Designing a minibinder for a Succinivibrio STAS-like protein

The target is a STAS-like domain-containing protein from Succinivibrio sp.

Target sequence: MAHVIKTVVLPDGALASRKNAIPYRQEILQILSENSDGLVNIDLKGVKTISGSFADECIGVLVMQIGFENLIKRIKLINGSQNVVRSIADAINIRKLEMSSQI

Starting binder: MTEKEDLEFDLKQLERRMERVEKSKGTGKKYTIISPESLINGEIITEKLDADEFYEYLKGFYKIREKMLKELEQ

Computed backbone of the complex, before any changes:
Amino acid sequence: MAHVIKTVVLPDGALASRKNAIPYRQEILQILSENSDGLVNIDLKGVKTISGSFADECIGVLVMQIGFENLIKRIKLINGSQNVVRSIADAINIRKLEMSSQI
Amino acid sequence: MTEKEDLEFDLKQLERRMERVEKSKGTGKKYTIISPESLINGEIITEKLDADEFYEYLKGFYKIREKMLKELEQ
């Protein structure tokens, strides 16, 4: 069972814009680069909605930077609504399929 | 970029992806996606979808984004 290194808390409310997502992706990457094992929790408790662009820039891009399998192994979503979690899963799926030239 | 502009861009991208998936219908191409549970449990849980099923998957997200955009324009 993987140990939680740290929890990254996403902002309250309606998350939008790639620009706003970038610092959170960078924080996640920094934690993962500083720690060879363990997982990062991403706390979605305050998130009401999330745009596809924010989800992609924050999480979807990580597929390309650390790989799909590593992303699933090292990132865990907590406290998220069904629609928010599904939106993040979509961003991951799109990036995974684009990397394999399937879409 | 505002939330509205983000959603409009998302919709355009979904349209482009849906169009590409639609062209793959009848080719036997399958799309492997992860379930949302994979992100909660840390297990890779996948589904294989044919082009018709994957088109409907994307259309579901299109409808969600379309509803969000409509609510913003109120």

Every structure and binding outcome here is predicted from modeled complexes, and none is measured.

The first trial makes two binder substitutions, I44→L and I64→T. Loop residue I44 rests on target F68, E69 and I72, while I64 in helix 3 has no steady contact. Is the pair predicted to improve binding? Yes, greatly, and both are kept. L44 only grazes target F68 and I72, and T64 stays clear, but binder D6 and F9 gain contacts with target R18. Neither edited site explains the gain.

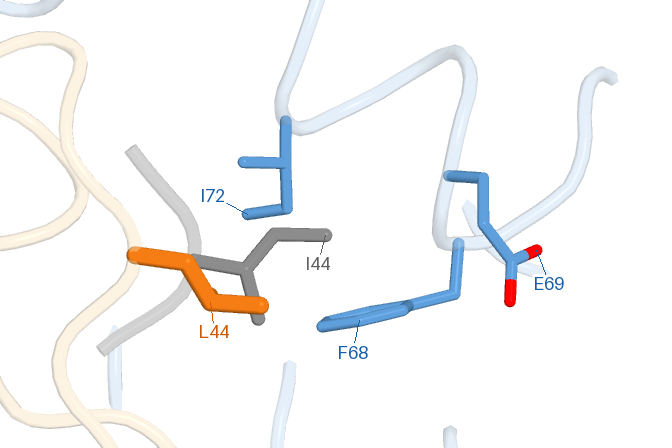
I44→L beside target F68, E69 and I72, with the old side chain gray, the new one orange and target residues blue. Throughout, dashed lines are the polar contacts of just the one model drawn; the text goes by what most predictions agree on, which may be fewer bonds.

G60→D changes a helix 3 glycine with no steady target contact. Does predicted binding drop? Yes, sharply, and the substitution is discarded. D60 finds no partner either, so the contacts offer no explanation.

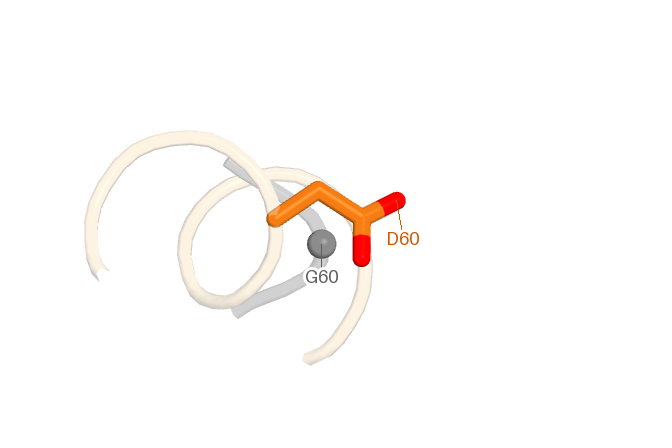
G60→D, with no target residue close enough to draw.

Next come D6→V, I33→L and P36→V. Binder D6 hydrogen-bonds to the backbone of target R18, I33 in strand 1 touches target N93, and P36 in helix 2 meets target V85, R86 and A89. Would the modeled binding be any different? Yes, much weaker. No reliable bound arrangement emerges. Valine cannot make the aspartate's hydrogen bond, which may matter, but any of the three could be responsible.

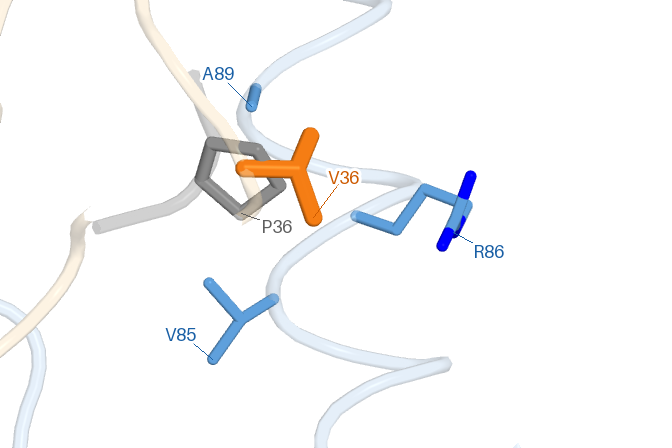
P36→V with target V85, R86 and A89.

Another trial combines I33→L, I34→V and I40→G. Binder I33 touches target N93, its neighbor I34 sits against target F68 and I92, and I40 in helix 2 covers target L77 and V85. Would these strengthen the predicted grip? No, they weaken it greatly. L33 and V34 keep those partners, but G40 loses both. Removing nonpolar surface and putting a flexible glycine in a helix are plausible costs.

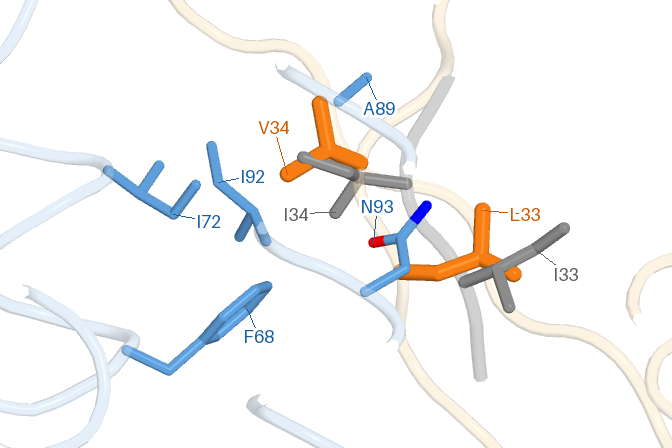
I34→V and I33→L with target F68, I92 and N93.

D6→E lengthens the helix 1 acid lying against target R18 and S53, while L44→M replaces the leucine grazing target F68 and I72. Which way does predicted affinity move? Steeply downward. M44 settles on target I72, but E6 hardly engages its partners. The longer acid may fit this backbone site poorly, though it is not tested alone.

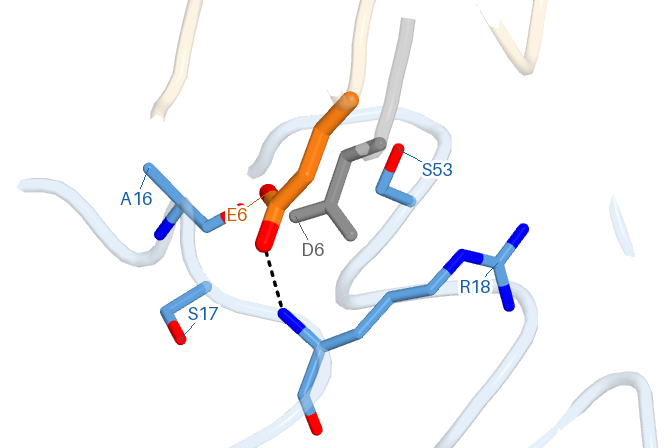
D6→E with target A16, S17, R18 and S53.

F61→M replaces a helix 3 ring resting on target D90 and I94. Is it a predicted improvement on the best design so far? No, a step backward. M61 keeps both partners, while binder F9 loses target R18. A flexible chain may fill the space less well in this design.

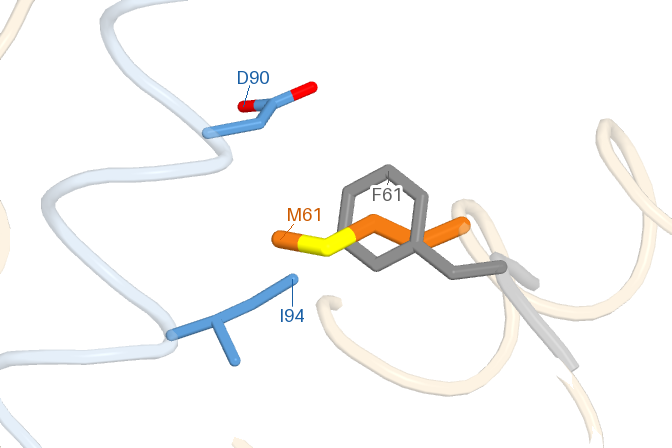
F61→M with target D90 and I94.

Now K25→I joins G60→D and F61→M. Of the old binder residues, loop K25 and G60 lack steady contacts, and F61 meets target D90 and I94. Does computed binding fall? No, it climbs, and all three are carried forward. M61 keeps those partners, and I25 and D60 have none. Elsewhere, binder E3, K29 and T32 gain target A16, Q102 and K96, respectively. Two of these substitutions hurt on their own, so their effects appear to depend on context. K25→I is not tested alone.

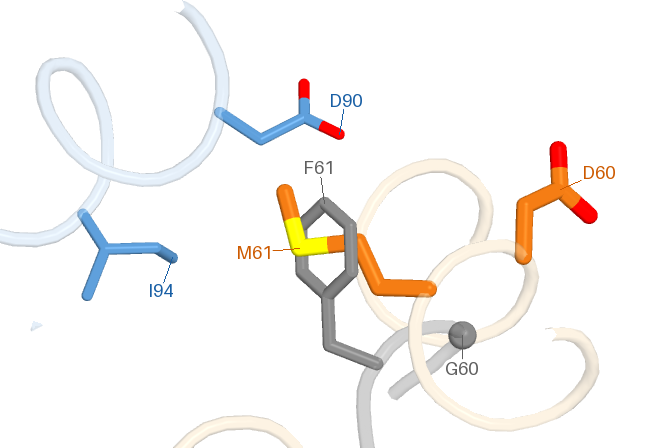
F61→M and G60→D with target D90 and I94.

I34→H and L39→M alter two nonpolar contacts. Binder I34 lies on target F68 and I92, and L39 in helix 2 nestles among target L77, I88, A89 and I92. Is the variant expected to bind differently? Yes, far more weakly. H34 adds a hydrogen bond to target N93, but M39 loses target I88 and A89. A polar ring on a greasy patch and looser packing beside it could both contribute.

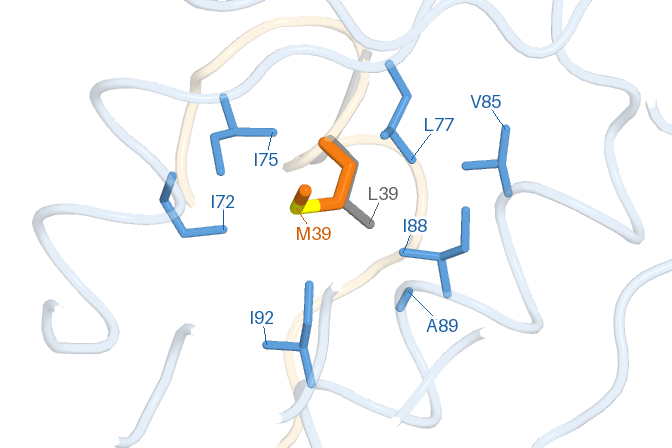
L39→M with target L77, I88, A89 and I92.

K29→P, Y57→D and M61→V come together. Binder K29 touches target Q102, Y57 in helix 3 hydrogen-bonds to target D90 and N93, and M61 meets target D90 and I94. Would they tighten the modeled grip? No, it weakens severely, and the binder cannot be placed reliably. One possible cause is that D57 trades the tyrosine's hydrogen bonds for a negative charge near target D90.

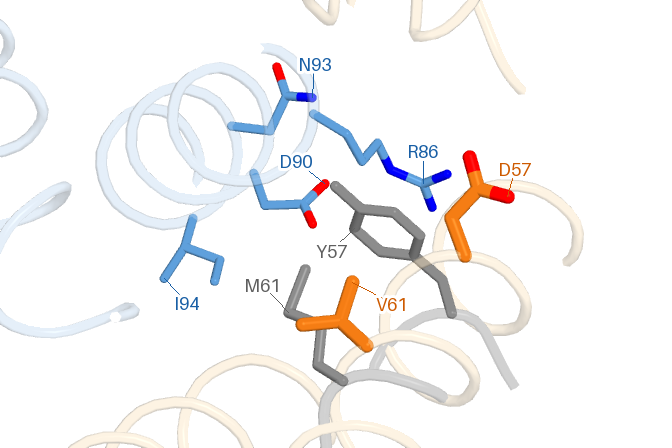
M61→V and Y57→D with target R86, D90, N93 and I94.

I34→L reshapes the side chain on target F68 and I92, and D60→S replaces an acid with no steady partner. Where does predicted affinity go? Essentially nowhere, and neither is kept. L34 exchanges target I92 for I72 while holding F68 and the backbone hydrogen bond to N93. The patch seems to accept a similar nonpolar side chain.

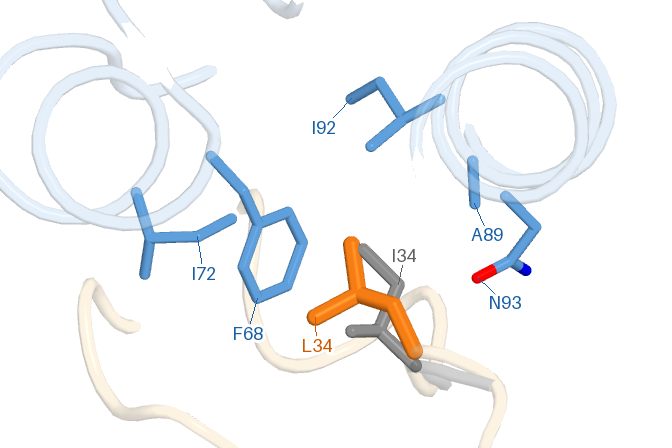
I34→L with target F68, I72, I92 and N93.

M1→I changes the binder's first residue, which has no steady contact, and I33→F enlarges the one touching target N93. Is an improvement predicted? No, this is a setback. F33 still meets N93, but the binder shifts and its D6 loses the hydrogen bond to target R18. The bulkier ring may drive that shift.

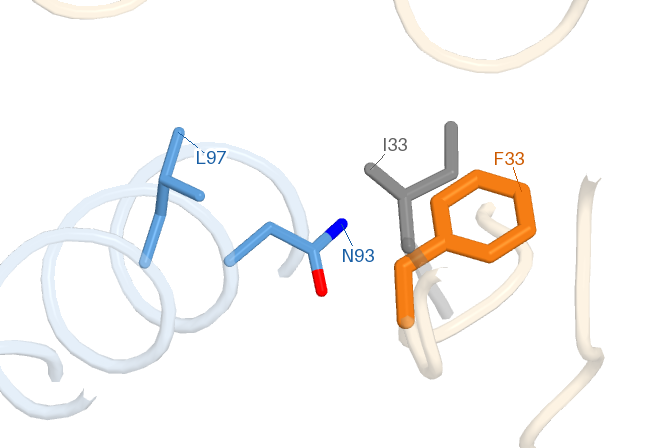
I33→F with target N93 and L97.

I40→W puts a large ring where isoleucine covers target L77 and V85. Does modeled binding drop? Yes, it does. W40 makes no steady contact, and the shifted binder loses the contact between its E3 and target A16. Tryptophan probably cannot fit where isoleucine sits.

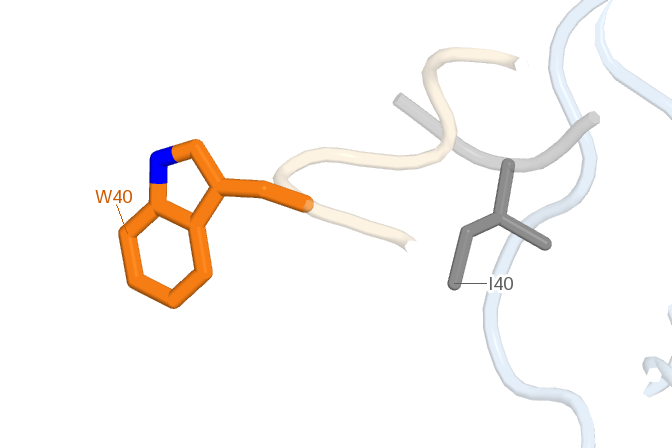
I40→W, with the old binder laid onto the new pose and no target residue close enough to draw.

R20→F, I33→A and I40→R change three sites. Binder R20 in helix 1 touches target I103, I33 touches target N93, and I40 covers target L77 and V85. Would predicted binding change? Yes, it weakens. F20 keeps its partner, A33 only brushes its own, and R40 loses both as the binder shifts. Lost packing is a reasonable suspect, though no single substitution can be blamed.

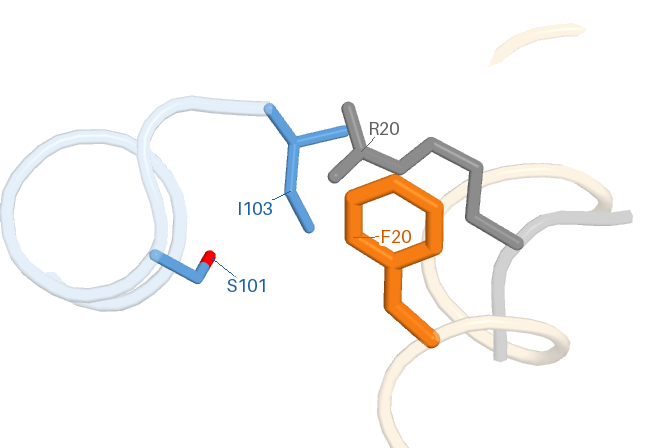
R20→F with target S101 and I103.

L58→Q makes a helix 3 position polar where leucine just skims target I94. Would it strengthen the computed grip? No, binding stays roughly where it was, and L58 remains. Q58 hydrogen-bonds to target D90, but salt bridges to target R18 and E98 disappear, so gains and losses may cancel.

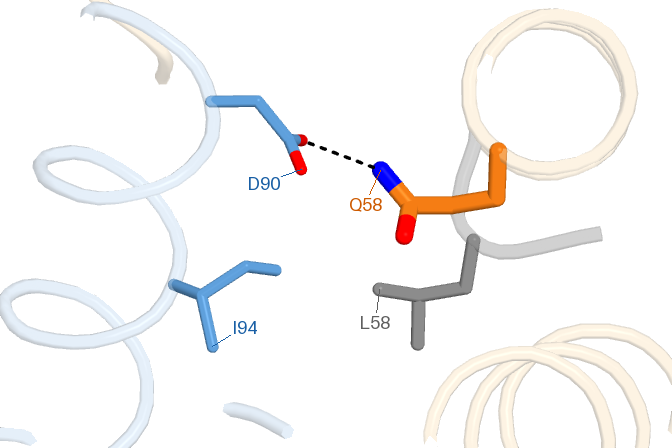
L58→Q with target D90 and I94.

R65→Y replaces a helix 3 arginine that only brushes target G52. In which direction does predicted affinity move? Upward, and the substitution joins the best design so far. Y65 lies against target S51 and G52 and hydrogen-bonds to the G52 backbone and to S87. The binder shifts, and its D10 gains a hydrogen bond to target S51. Tyrosine likely suits these small residues by offering both a flat surface and a hydroxyl.

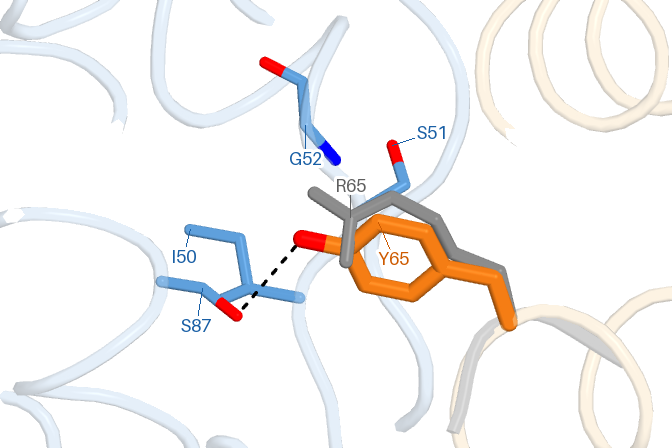
R65→Y with target I50, S51, G52 and S87, the old binder laid onto the new pose.

I33→L now comes alone, at a position that only grazes target N93. Is it predicted to beat the best design so far? No, it falls behind. L33 sits more fully against N93, yet binder D10 loses hydrogen bonds to target S51 and G52. The local gain seems to cost more useful contacts elsewhere.

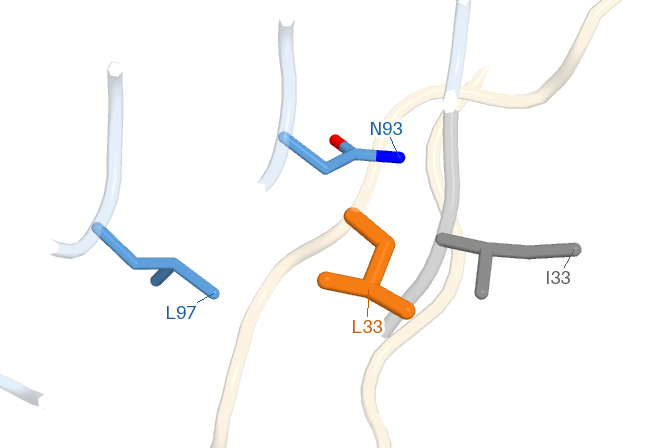
I33→L with target N93 and L97.

N41→Q and K48→D accompany the reversal Y65→R. Binder N41 in helix 2 skims target K76, K48 in strand 2 has no steady partner, and Y65 engages target S51, G52 and S87. Does predicted binding drop? No, it holds about steady, and none is adopted. Q41 and D48 add no contacts, and R65 merely brushes target G52. The binder shifts and regains salt bridges to target R18 and E98, which may offset the missing tyrosine.

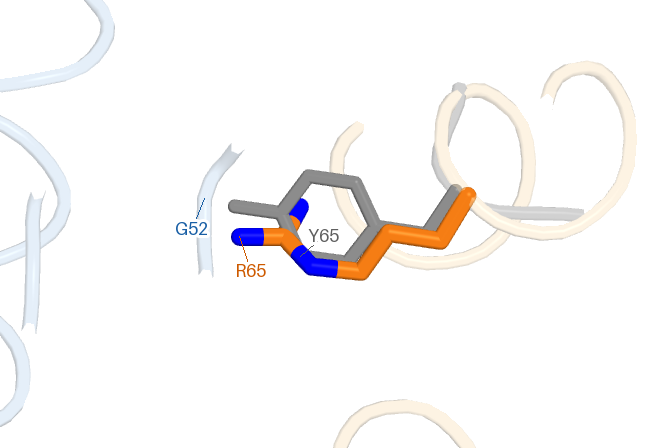
Y65→R with target G52, the old binder laid onto the new pose.

K23→A trims a helix 1 lysine with no steady target contact. Would the modeled binding differ? No, essentially not, and K23 stays. A23 makes no contact either, as expected of a position outside the interface.

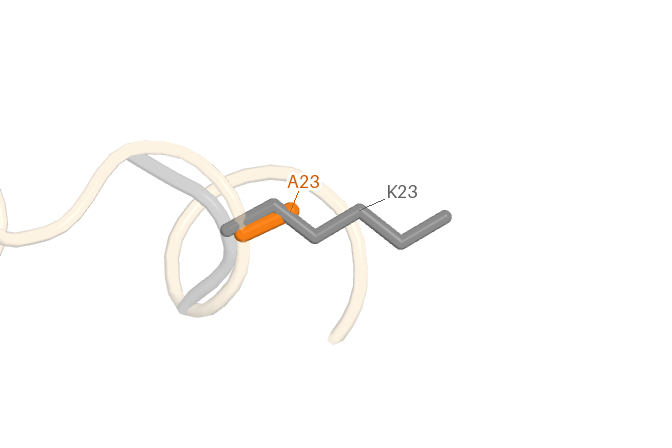
K23→A, with no target residue close enough to draw.

The best design overall carries K25→I, I44→L, G60→D, F61→M, I64→T and R65→Y. It is predicted to bind far better than the starting binder, with a confidently modeled interface.

Final sequence: MTEKEDLEFDLKQLERRMERVEKSIGTGKKYTIISPESLINGELITEKLDADEFYEYLKDMYKTYEKMLKELEQ

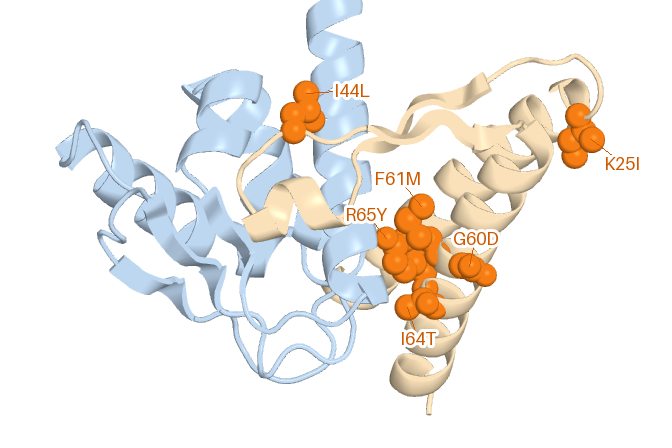
The whole final complex, with the target pale blue, the binder pale orange and side chains that differ from the start as orange spheres.

The predictions favor medium-sized, branched nonpolar side chains at binder positions 34 and 39, covering the patch formed by target F68, L77, V85, I88, A89 and I92. Backbone hydrogen bonds to target L77 and N93 flank this packing. Isoleucine is favored at binder positions 33 and 40, since every variant replacing either fares worse, although neither is a main contact in the final model.

At the target's A16–R18 and S51–S53 segments, the models favor short acids at binder positions 6 and 10, which hydrogen-bond to the backbone. Binder Y65 adds packing and hydrogen bonds nearby, with M68 packing alongside, though arginine at 65 does about as well in one combination. Binder R17 and D60 form salt bridges with target D90 and R86 in the final model, but D60 and M61 are favored only in the company of I25.

The predictions argue against bulky rings at binder positions 33 and 40. Less certainly, because these changes come in groups, they also argue against replacing D6, Y57 or L39, or making position 34 polar. An extra contact is worth having only if the rest of the modeled interface does not lose more in return.